Q: A tryptophan sits on a loop of the target, a putative acetyltransferase from Haloferacales, among several acidic residues. How does a 70-residue minibinder meet it?

Target: MEIHEPESAAQVRAGRELTVRAWAEGYGDILSTEALSTIEEVMLDQDFEQELAEFTGTGIDNRAFVAVADDEPADSPAVVGWVTLLWDAEWTNEFVGEDEAELRACYVDPDHQGTGVGAALVETALSHVPEGCERLVLETFEAYDGGREFYEAKGFEQRGTGEIVVVGEQNPSVIYERDC

Starting binder: RKKRYRPRRPFNPRGDGAPSLAVLVRRLAAIILVAPESVRRQAEEILADIEDYTPEELNEYSVELRRFLL

This is the structural model for those sequences.
Amino acid sequence: MEIHEPESAAQVRAGRELTVRAWAEGYGDILSTEALSTIEEVMLDQDFEQELAEFTGTGIDNRAFVAVADDEPADSPAVVGWVTLLWDAEWTNEFVGEDEAELRACYVDPDHQGTGVGAALVETALSHVPEGCERLVLETFEAYDGGREFYEAKGFEQRGTGEIVVVGEQNPSVIYERDC
Amino acid sequence: RKKRYRPRRPFNPRGDGAPSLAVLVRRLAAIILVAPESVRRQAEEILADIEDYTPEELNEYSVELRRFLL
């Protein structure tokens, strides 16, 4: 398994596709089927060449990475992980301080969960937090036990609560932090 | 005066031009449904002042805002 910035529109598309699958698997008891269908439409209705250009030129205030698996002798290894990191106060959530970076997205393909991909994505994000940021912070659904257990095992501690609104559906959230 | 959203990089045409205004409005409206508060607020402001933007600018904003989705 290798982790690097996206190198093609196909890798960006695969990152968005696995995100849709991870949401359906992890959030099916939190979000309605309608909300999950809307997520799929939003994530996949885009020009991925343009999205690639935004990710590969943006080391100023964000980074994105894909995890690519070598789980078969195929010529086209699969994208199995997606992680994004933000640190500009204008773009981060309001709970993110000026000396903090946000882990905005961290998703693993359901078929590769529990294989170390998520841990490798978090370590990659931590290693790319810009100098001057003291902490990495994130928000996740309060009801998403698997995600909360994962982040706690990676040394994140809960520092507060909030709310996530998706397609008008309001759900409680928890905010985690980890020193860098 | 409230700061308007500006792309962080110059417009970069890719040879095919921008999608239609109707497509761009639909894409920005879709971002409002799923984005974090800060991104949603910016998309709403762009839509409220849509006549102040070219189709090319709207396309760049919609793509740029997508990297901040949950």

A: That residue is the target's Trp91, and the binder's Tyr5, Arg8, Gln42, Leu65 and Phe68 all lie against it. Nearby, the binder's third helix and tail run along the target's helices and strands. All structures here are computed, and every statement about binding is a prediction drawn from them, not a measurement.

Q: The first design changes the binder at Arg9Thr, in a loop, and Arg66Asp, in the third helix. What happens?

A: It is less likely to bind than the start, by the model. Arg9 and Arg66 form salt bridges with the target's Glu54 and Glu51, respectively. The variant has no reliable pose, so its contacts are unknown. Losing both bridges and putting an acid near Glu51 are plausible costs, but the changes cannot be separated.

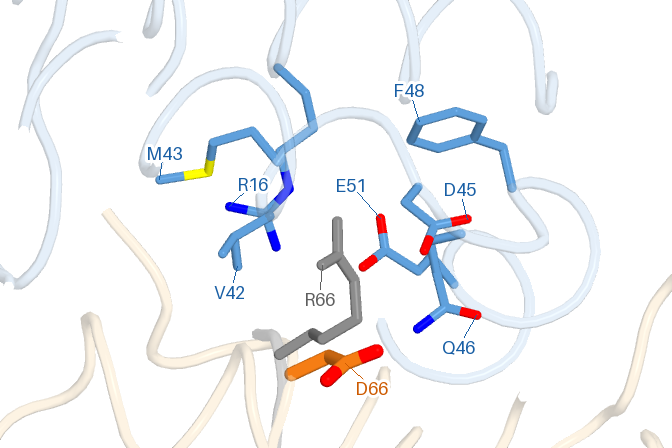
Arg66Asp laid onto the earlier pose near the target's Arg16, Met43 and Glu51, with the old side chain gray, the new one orange and target residues blue. Here and below, any dashes link polar atoms that lie close in one sampled model; a bond that most other predictions lack is treated as absent in the text.

Q: What about Phe68His, in the third helix?

A: Predicted binding is about unchanged, so the start remains the current lead. Like phenylalanine, histidine rests on the target's Leu86 and Trp91 and keeps a backbone hydrogen bond to Arg104. Its polar ring adds a hydrogen bond to the target's Asn62, without evident benefit.

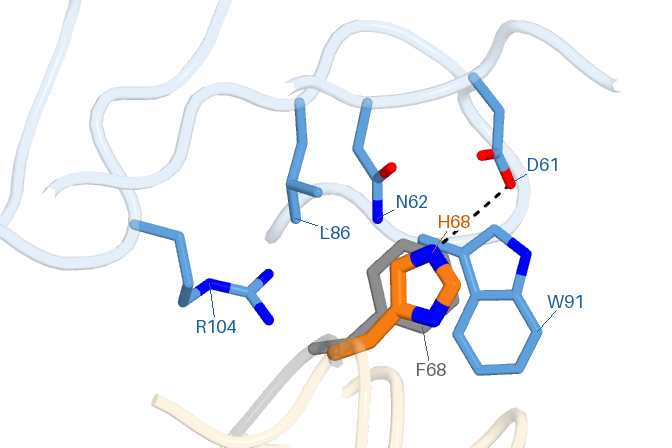
Phe68His beside the target's Asn62, Leu86, Trp91 and Arg104.

Q: And Phe68His together with Ala30Gly and Leu33Gln in the first helix?

A: This is predicted to boost binding, and all three changes enter the current lead. Gln33 keeps the backbone hydrogen bond to the target's Val167 and adds contact with Thr38, while position 30 only grazes the target's Val42 either way. His68 hydrogen-bonds to the target's Asp61 and Asn62. Since it makes little difference alone, the gain probably needs at least one first-helix change.

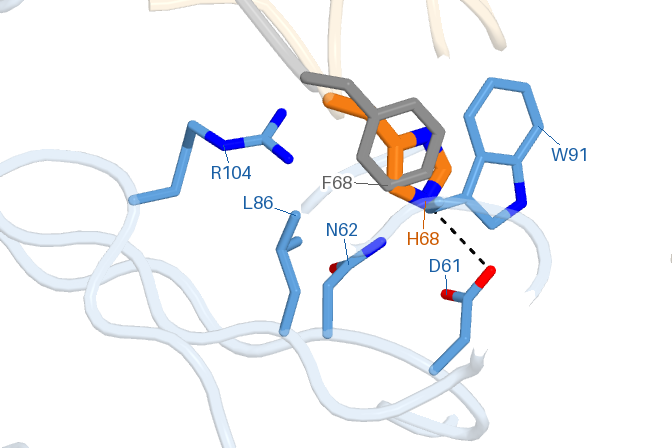
Phe68His with the target's Asp61, Asn62, Leu86 and Trp91.

Q: How does Ser38Asn, in the second helix, fare?

A: The design is more likely to bind, by the model, and becomes the current lead. Serine touches the target's Trp91 and hydrogen-bonds to its backbone. Asparagine instead bonds to the backbone of Ala89 and Thr92, on either side. Its longer amide side chain may span this loop better.

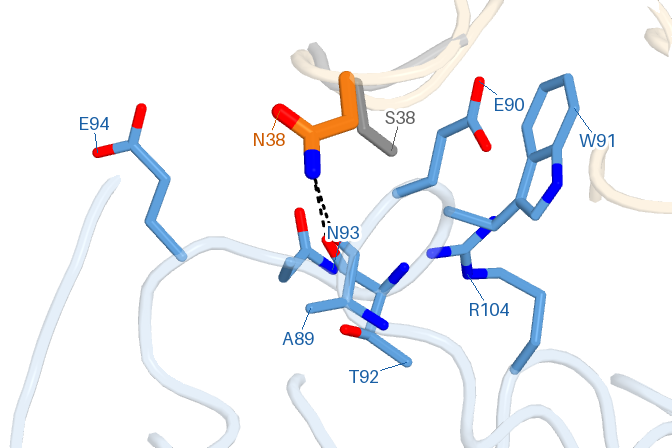
Ser38Asn at the target's loop around Ala89, Trp91 and Thr92.

Q: Next door, what does Val39Leu do?

A: It is predicted to diminish binding, so valine stays. Both side chains lie against the target's Trp91, but with leucine the binder's Gln42 loses its contact with that ring, and Arg27 loses a hydrogen bond to the target's Gln46. Other contacts appear, yet the larger residue may disturb a close fit.

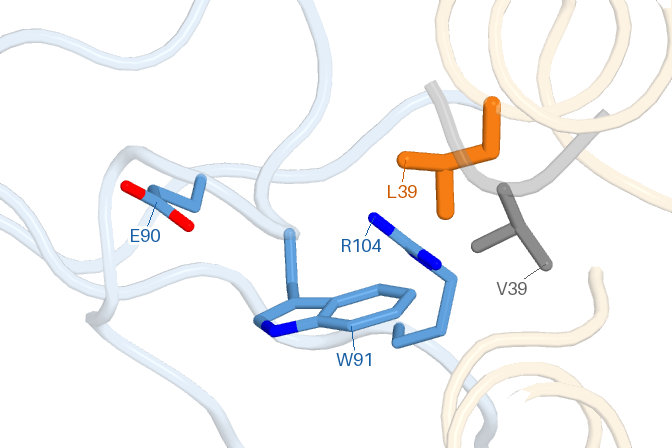
Val39Leu near the target's Glu90, Trp91 and Arg104.

Q: Suppose Gly30Ala, Asn59Gln in the third helix and Leu70Gln at the tail come together?

A: By the model, that design is less likely to bind than the current lead. Position 59 loses its hydrogen bond to the target's Gln50. Gln70 gains one to Tyr107 but gives up leucine's contact with Trp23, a poor trade if this spot prefers a nonpolar group. Position 30 still just brushes the target, while the binder's Arg26 and Arg27 lose bonds to its Asp45. No single change can be blamed.

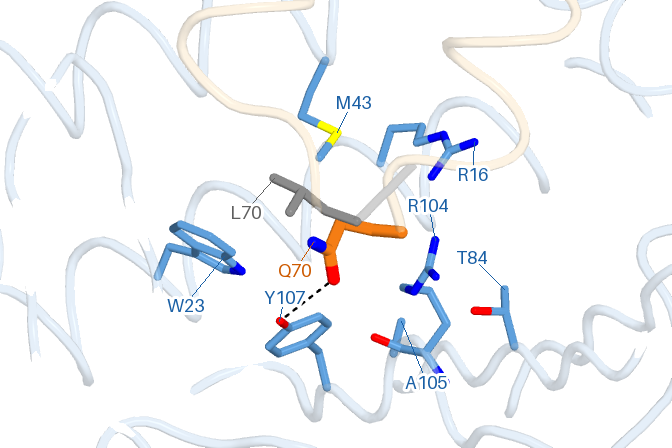
Leu70Gln among the target's Arg16, Trp23, Met43 and Tyr107.

Q: What follows from Arg66Ala and Arg67Ser in the third helix?

A: The pair is predicted to boost binding and joins the current lead. The arginines' salt bridges to the target's Glu51 and Asp61 go, but so does the like-charge encounter between Arg66 and the target's Arg16. Ala66 keeps its backbone bond to Arg16. Ser67 still touches the target's Glu54 and Phe55 and adds a backbone bond to Glu51. Smaller side chains may let the helix settle better, though neither change is seen alone.

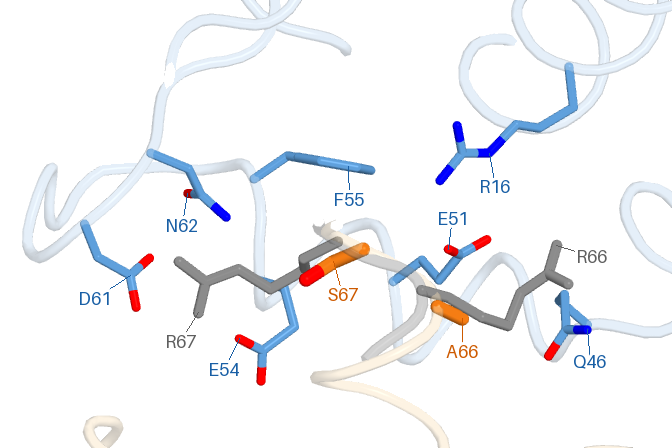
Arg66Ala and Arg67Ser facing the target's Arg16, Glu51, Glu54, Phe55 and Asp61.

Q: And Leu70Pro, at the tail?

A: Proline makes the design more likely to bind, by the model, and is carried into the current lead. It keeps leucine's contacts with the target's Trp23 and Met43, though the backbone bond to Arg16 is lost. The binder's Ser67 gains hydrogen bonds to the target's Asn62, and His68 now presses against that residue too. A rigid, nonpolar ring plausibly helps position the whole tail.

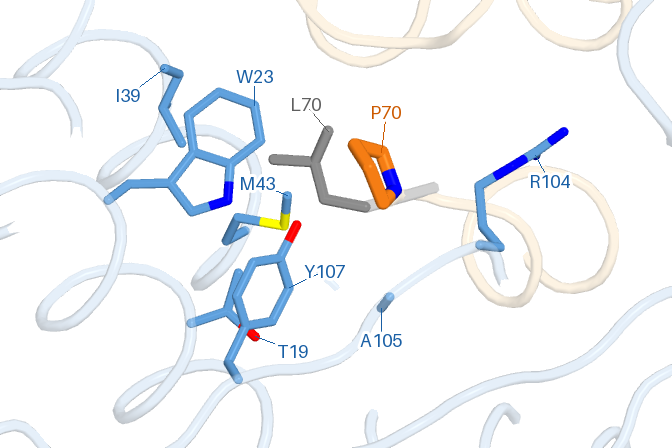
Leu70Pro beside the target's Trp23 and Met43.

Q: What if Ser67Arg and His68Phe restore two starting residues?

A: The design is far less likely to bind, by the model. Arg67 forms salt bridges with the target's Glu54 and Asp61, but both positions lose their hydrogen bonds to Asn62. Serine's backbone bond to the target's Glu51 and histidine's to Arg104 also vanish. The salt bridges apparently cannot replace this network, though each change's share is unknown.

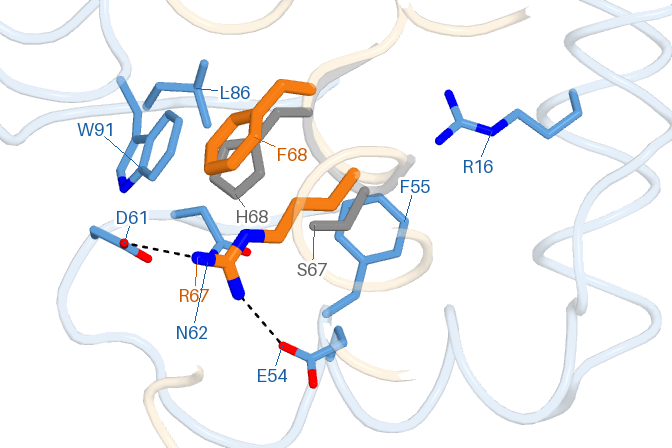
Ser67Arg and His68Phe near the target's Glu54, Asp61, Asn62 and Trp91.

Q: Does Lys2Arg, in the opening loop, matter?

A: Predicted binding holds about level, and lysine stays. It has no lasting target contact, and arginine only skims the target's Glu90. The same charge at the fringe seems to offer nothing new.

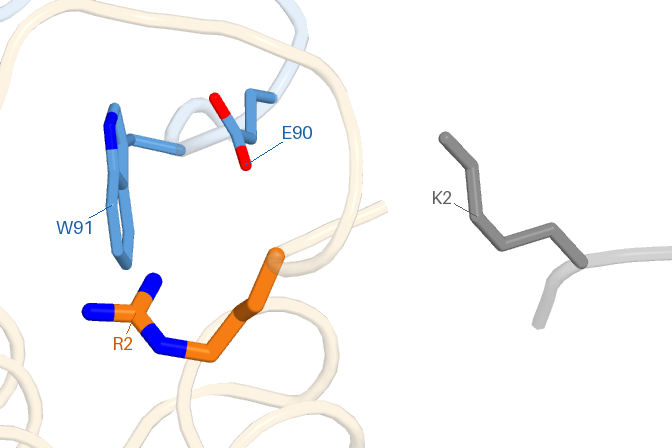
Lys2Arg near the target's Glu90 and Trp91, with the old binder laid onto the new pose.

Q: How about Tyr5Trp in that loop, Gln42Arg in the second helix and Ser62Thr in the third?

A: The design is about as likely to bind as the current lead, by the model, and is not kept. The binder's positions 5 and 62 make no steady contact before or after. Arg42 stays against the target's Trp91 and trades a hydrogen bond to the Glu90 backbone for a salt bridge with that residue, perhaps an even exchange.

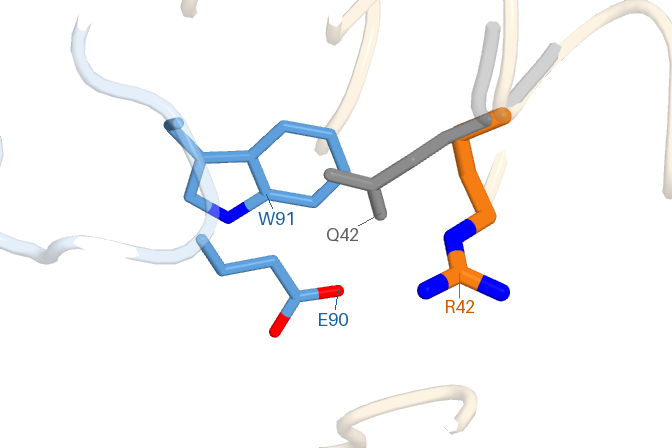
Gln42Arg beside the target's Glu90 and Trp91.

Q: What comes of Pro55Leu, in the third helix?

A: No real shift in binding is predicted, so proline remains. Neither side chain holds a contact with the target, leaving leucine's extra nonpolar surface without a partner there.

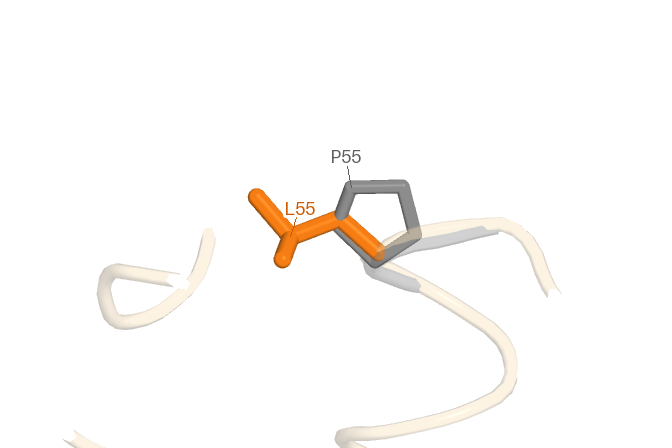
Pro55Leu, with no target residue close enough to draw.

Q: And Ser62Thr by itself?

A: The model finds it about equally likely to bind, and serine stays. Neither residue engages the target steadily. The binder's Ser67 loses its backbone bond to the target's Asn62, a loss that appears tolerable here.

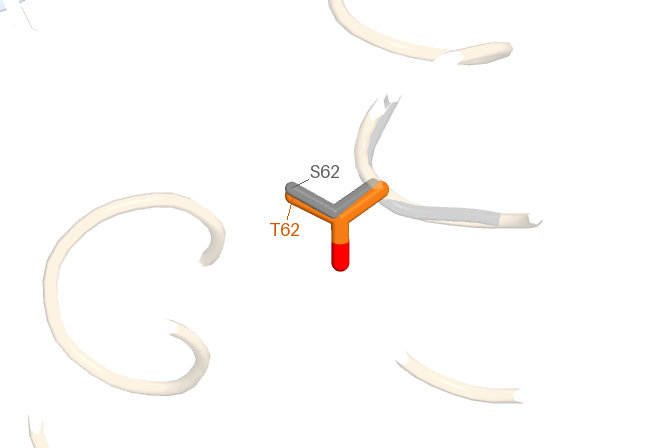
Ser62Thr, with no target residue near enough to show.

Q: What do Gln33Asp, Asn59Gln and Ser67Arg do together?

A: They are predicted to diminish binding and are dropped. Asp33 keeps the backbone bond to the target's Val167 but no longer nestles against it. Gln59 hydrogen-bonds to the target's Asp47 instead of Gln50. Arg67 retains a hydrogen bond to the target's Asn62 but lacks serine's backbone bonds to Glu51 and Asn62. Any of these could contribute.

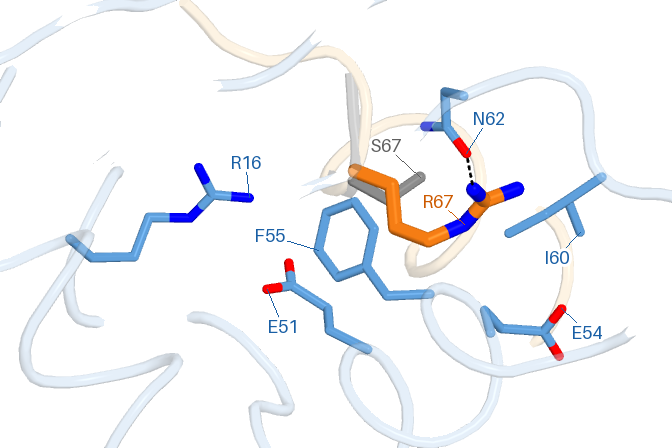
Ser67Arg among the target's Glu51, Glu54, Phe55 and Asn62.

Q: And Arg27Glu, in the first helix, with Ser67Thr?

A: A large drop in binding is predicted. Arg27 lies along the target's Asp45 and Gln46 and bonds to the Asp45 backbone, whereas glutamate hardly reaches Asp45 and may be repelled by it. Thr67 still hydrogen-bonds to the target's Asn62 but loses serine's backbone bonds, perhaps because its branched side chain fits less well. Either change could be responsible.

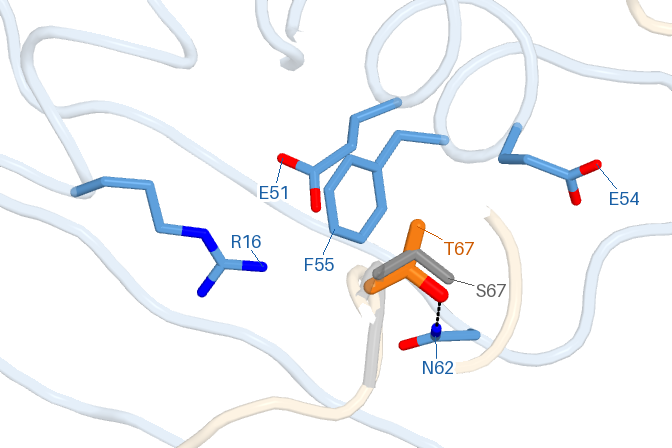
Ser67Thr near the target's Glu51, Glu54, Phe55 and Asn62.

Q: What is the effect of Arg6Tyr, in the opening loop?

A: Binding is predicted to stay much the same, and the current lead stands. Neither residue settles on the target, which probably explains why exchanging a charge for an aromatic ring matters so little.

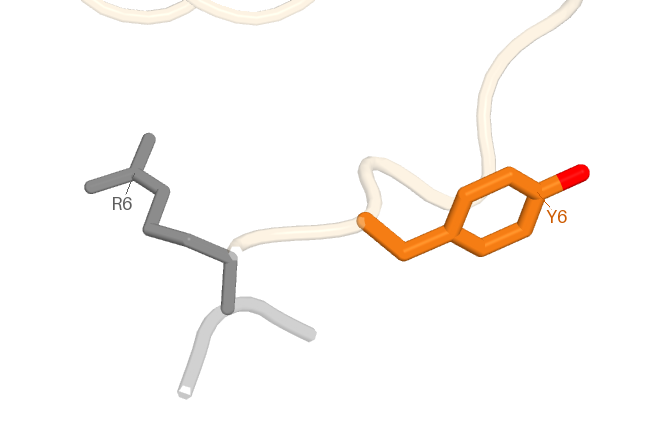
Arg6Tyr, with the old binder laid onto the new pose and no target residue close enough to draw.

Q: And Gln42Arg alone?

A: It leaves the design about as likely to bind, by the model, and is not adopted. Arginine keeps the contact with the target's Trp91 but loses the bond to the Glu90 backbone, this time without a salt bridge. Lying against the ring may matter more here than the polar tip does.

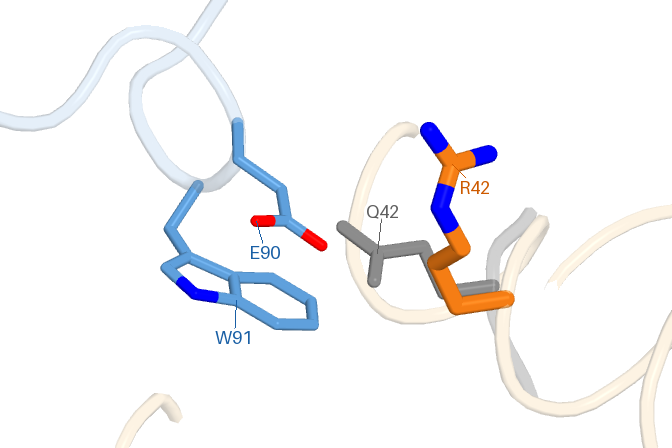
Gln42Arg next to the target's Glu90 and Trp91.

Q: How does a design with Asn12Asp in the opening loop, Arg26Leu in the first helix and Asn59Thr compare?

A: It is less likely to bind than the current lead, by the model. Leu26 cannot form arginine's salt bridge with the target's Asp45, and the binder's Arg27 loses close contact with Asp45 and Gln46. Thr59 only grazes the target's Gln50, without asparagine's hydrogen bond, and position 12 loses a faint touch on Ala53. The lost polar bonds are plausible causes, but neither is isolated.

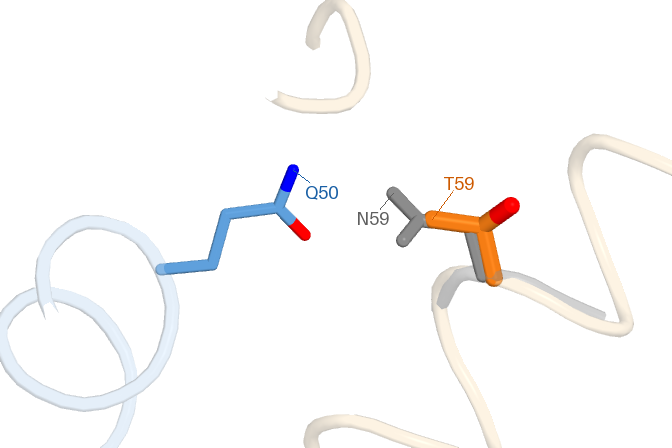
Asn59Thr beside the target's Gln50.

Q: Which design comes out best overall?

A: The one completed by Leu70Pro, which also carries Ala30Gly, Leu33Gln, Ser38Asn, Arg66Ala, Arg67Ser and Phe68His. By the model, it is far more likely to bind than the start, and its interface is predicted with confidence.

Final binder: RKKRYRPRRPFNPRGDGAPSLAVLVRRLAGIIQVAPENVRRQAEEILADIEDYTPEELNEYSVELASHLP

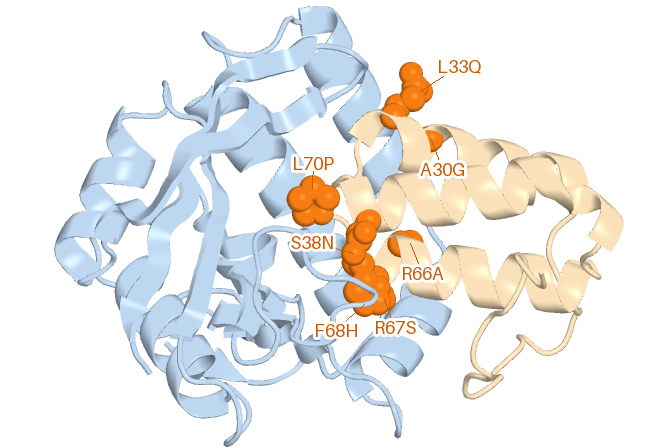
The whole final complex, with the target pale blue, the binder pale orange and side chains that differ from the start as orange spheres.

Q: So what does this target want from a binder?

A: The predictions favor a close fit around the target's Trp91, supplied by the binder's Val39, Gln42, Leu65 and His68, with Asn38 bonding to the loop's backbone. They favor small residues at binder positions 66 and 67, with Ser67 and His68 bonding to the target's Asn62, and a compact nonpolar Pro70 against the target's Trp23 and Met43.

Less certainly, since the evidence comes from combined changes, they favor the binder's Arg26 and Arg27 by the target's Asp45, Asn59 by its Gln50, and Gln33 against its Val167.

They disfavor leucine at binder position 39 and, again from combinations, acids at 27 or 66, arginine or threonine at 67, and glutamine at 70. The changes tried at binder positions 2, 5, 6, 55 and 62 matter little. Although the target is acidic, added salt bridges are no guarantee: the predictions favor positive charge in particular places, and elsewhere side chains that fit closely and leave room for backbone hydrogen bonds.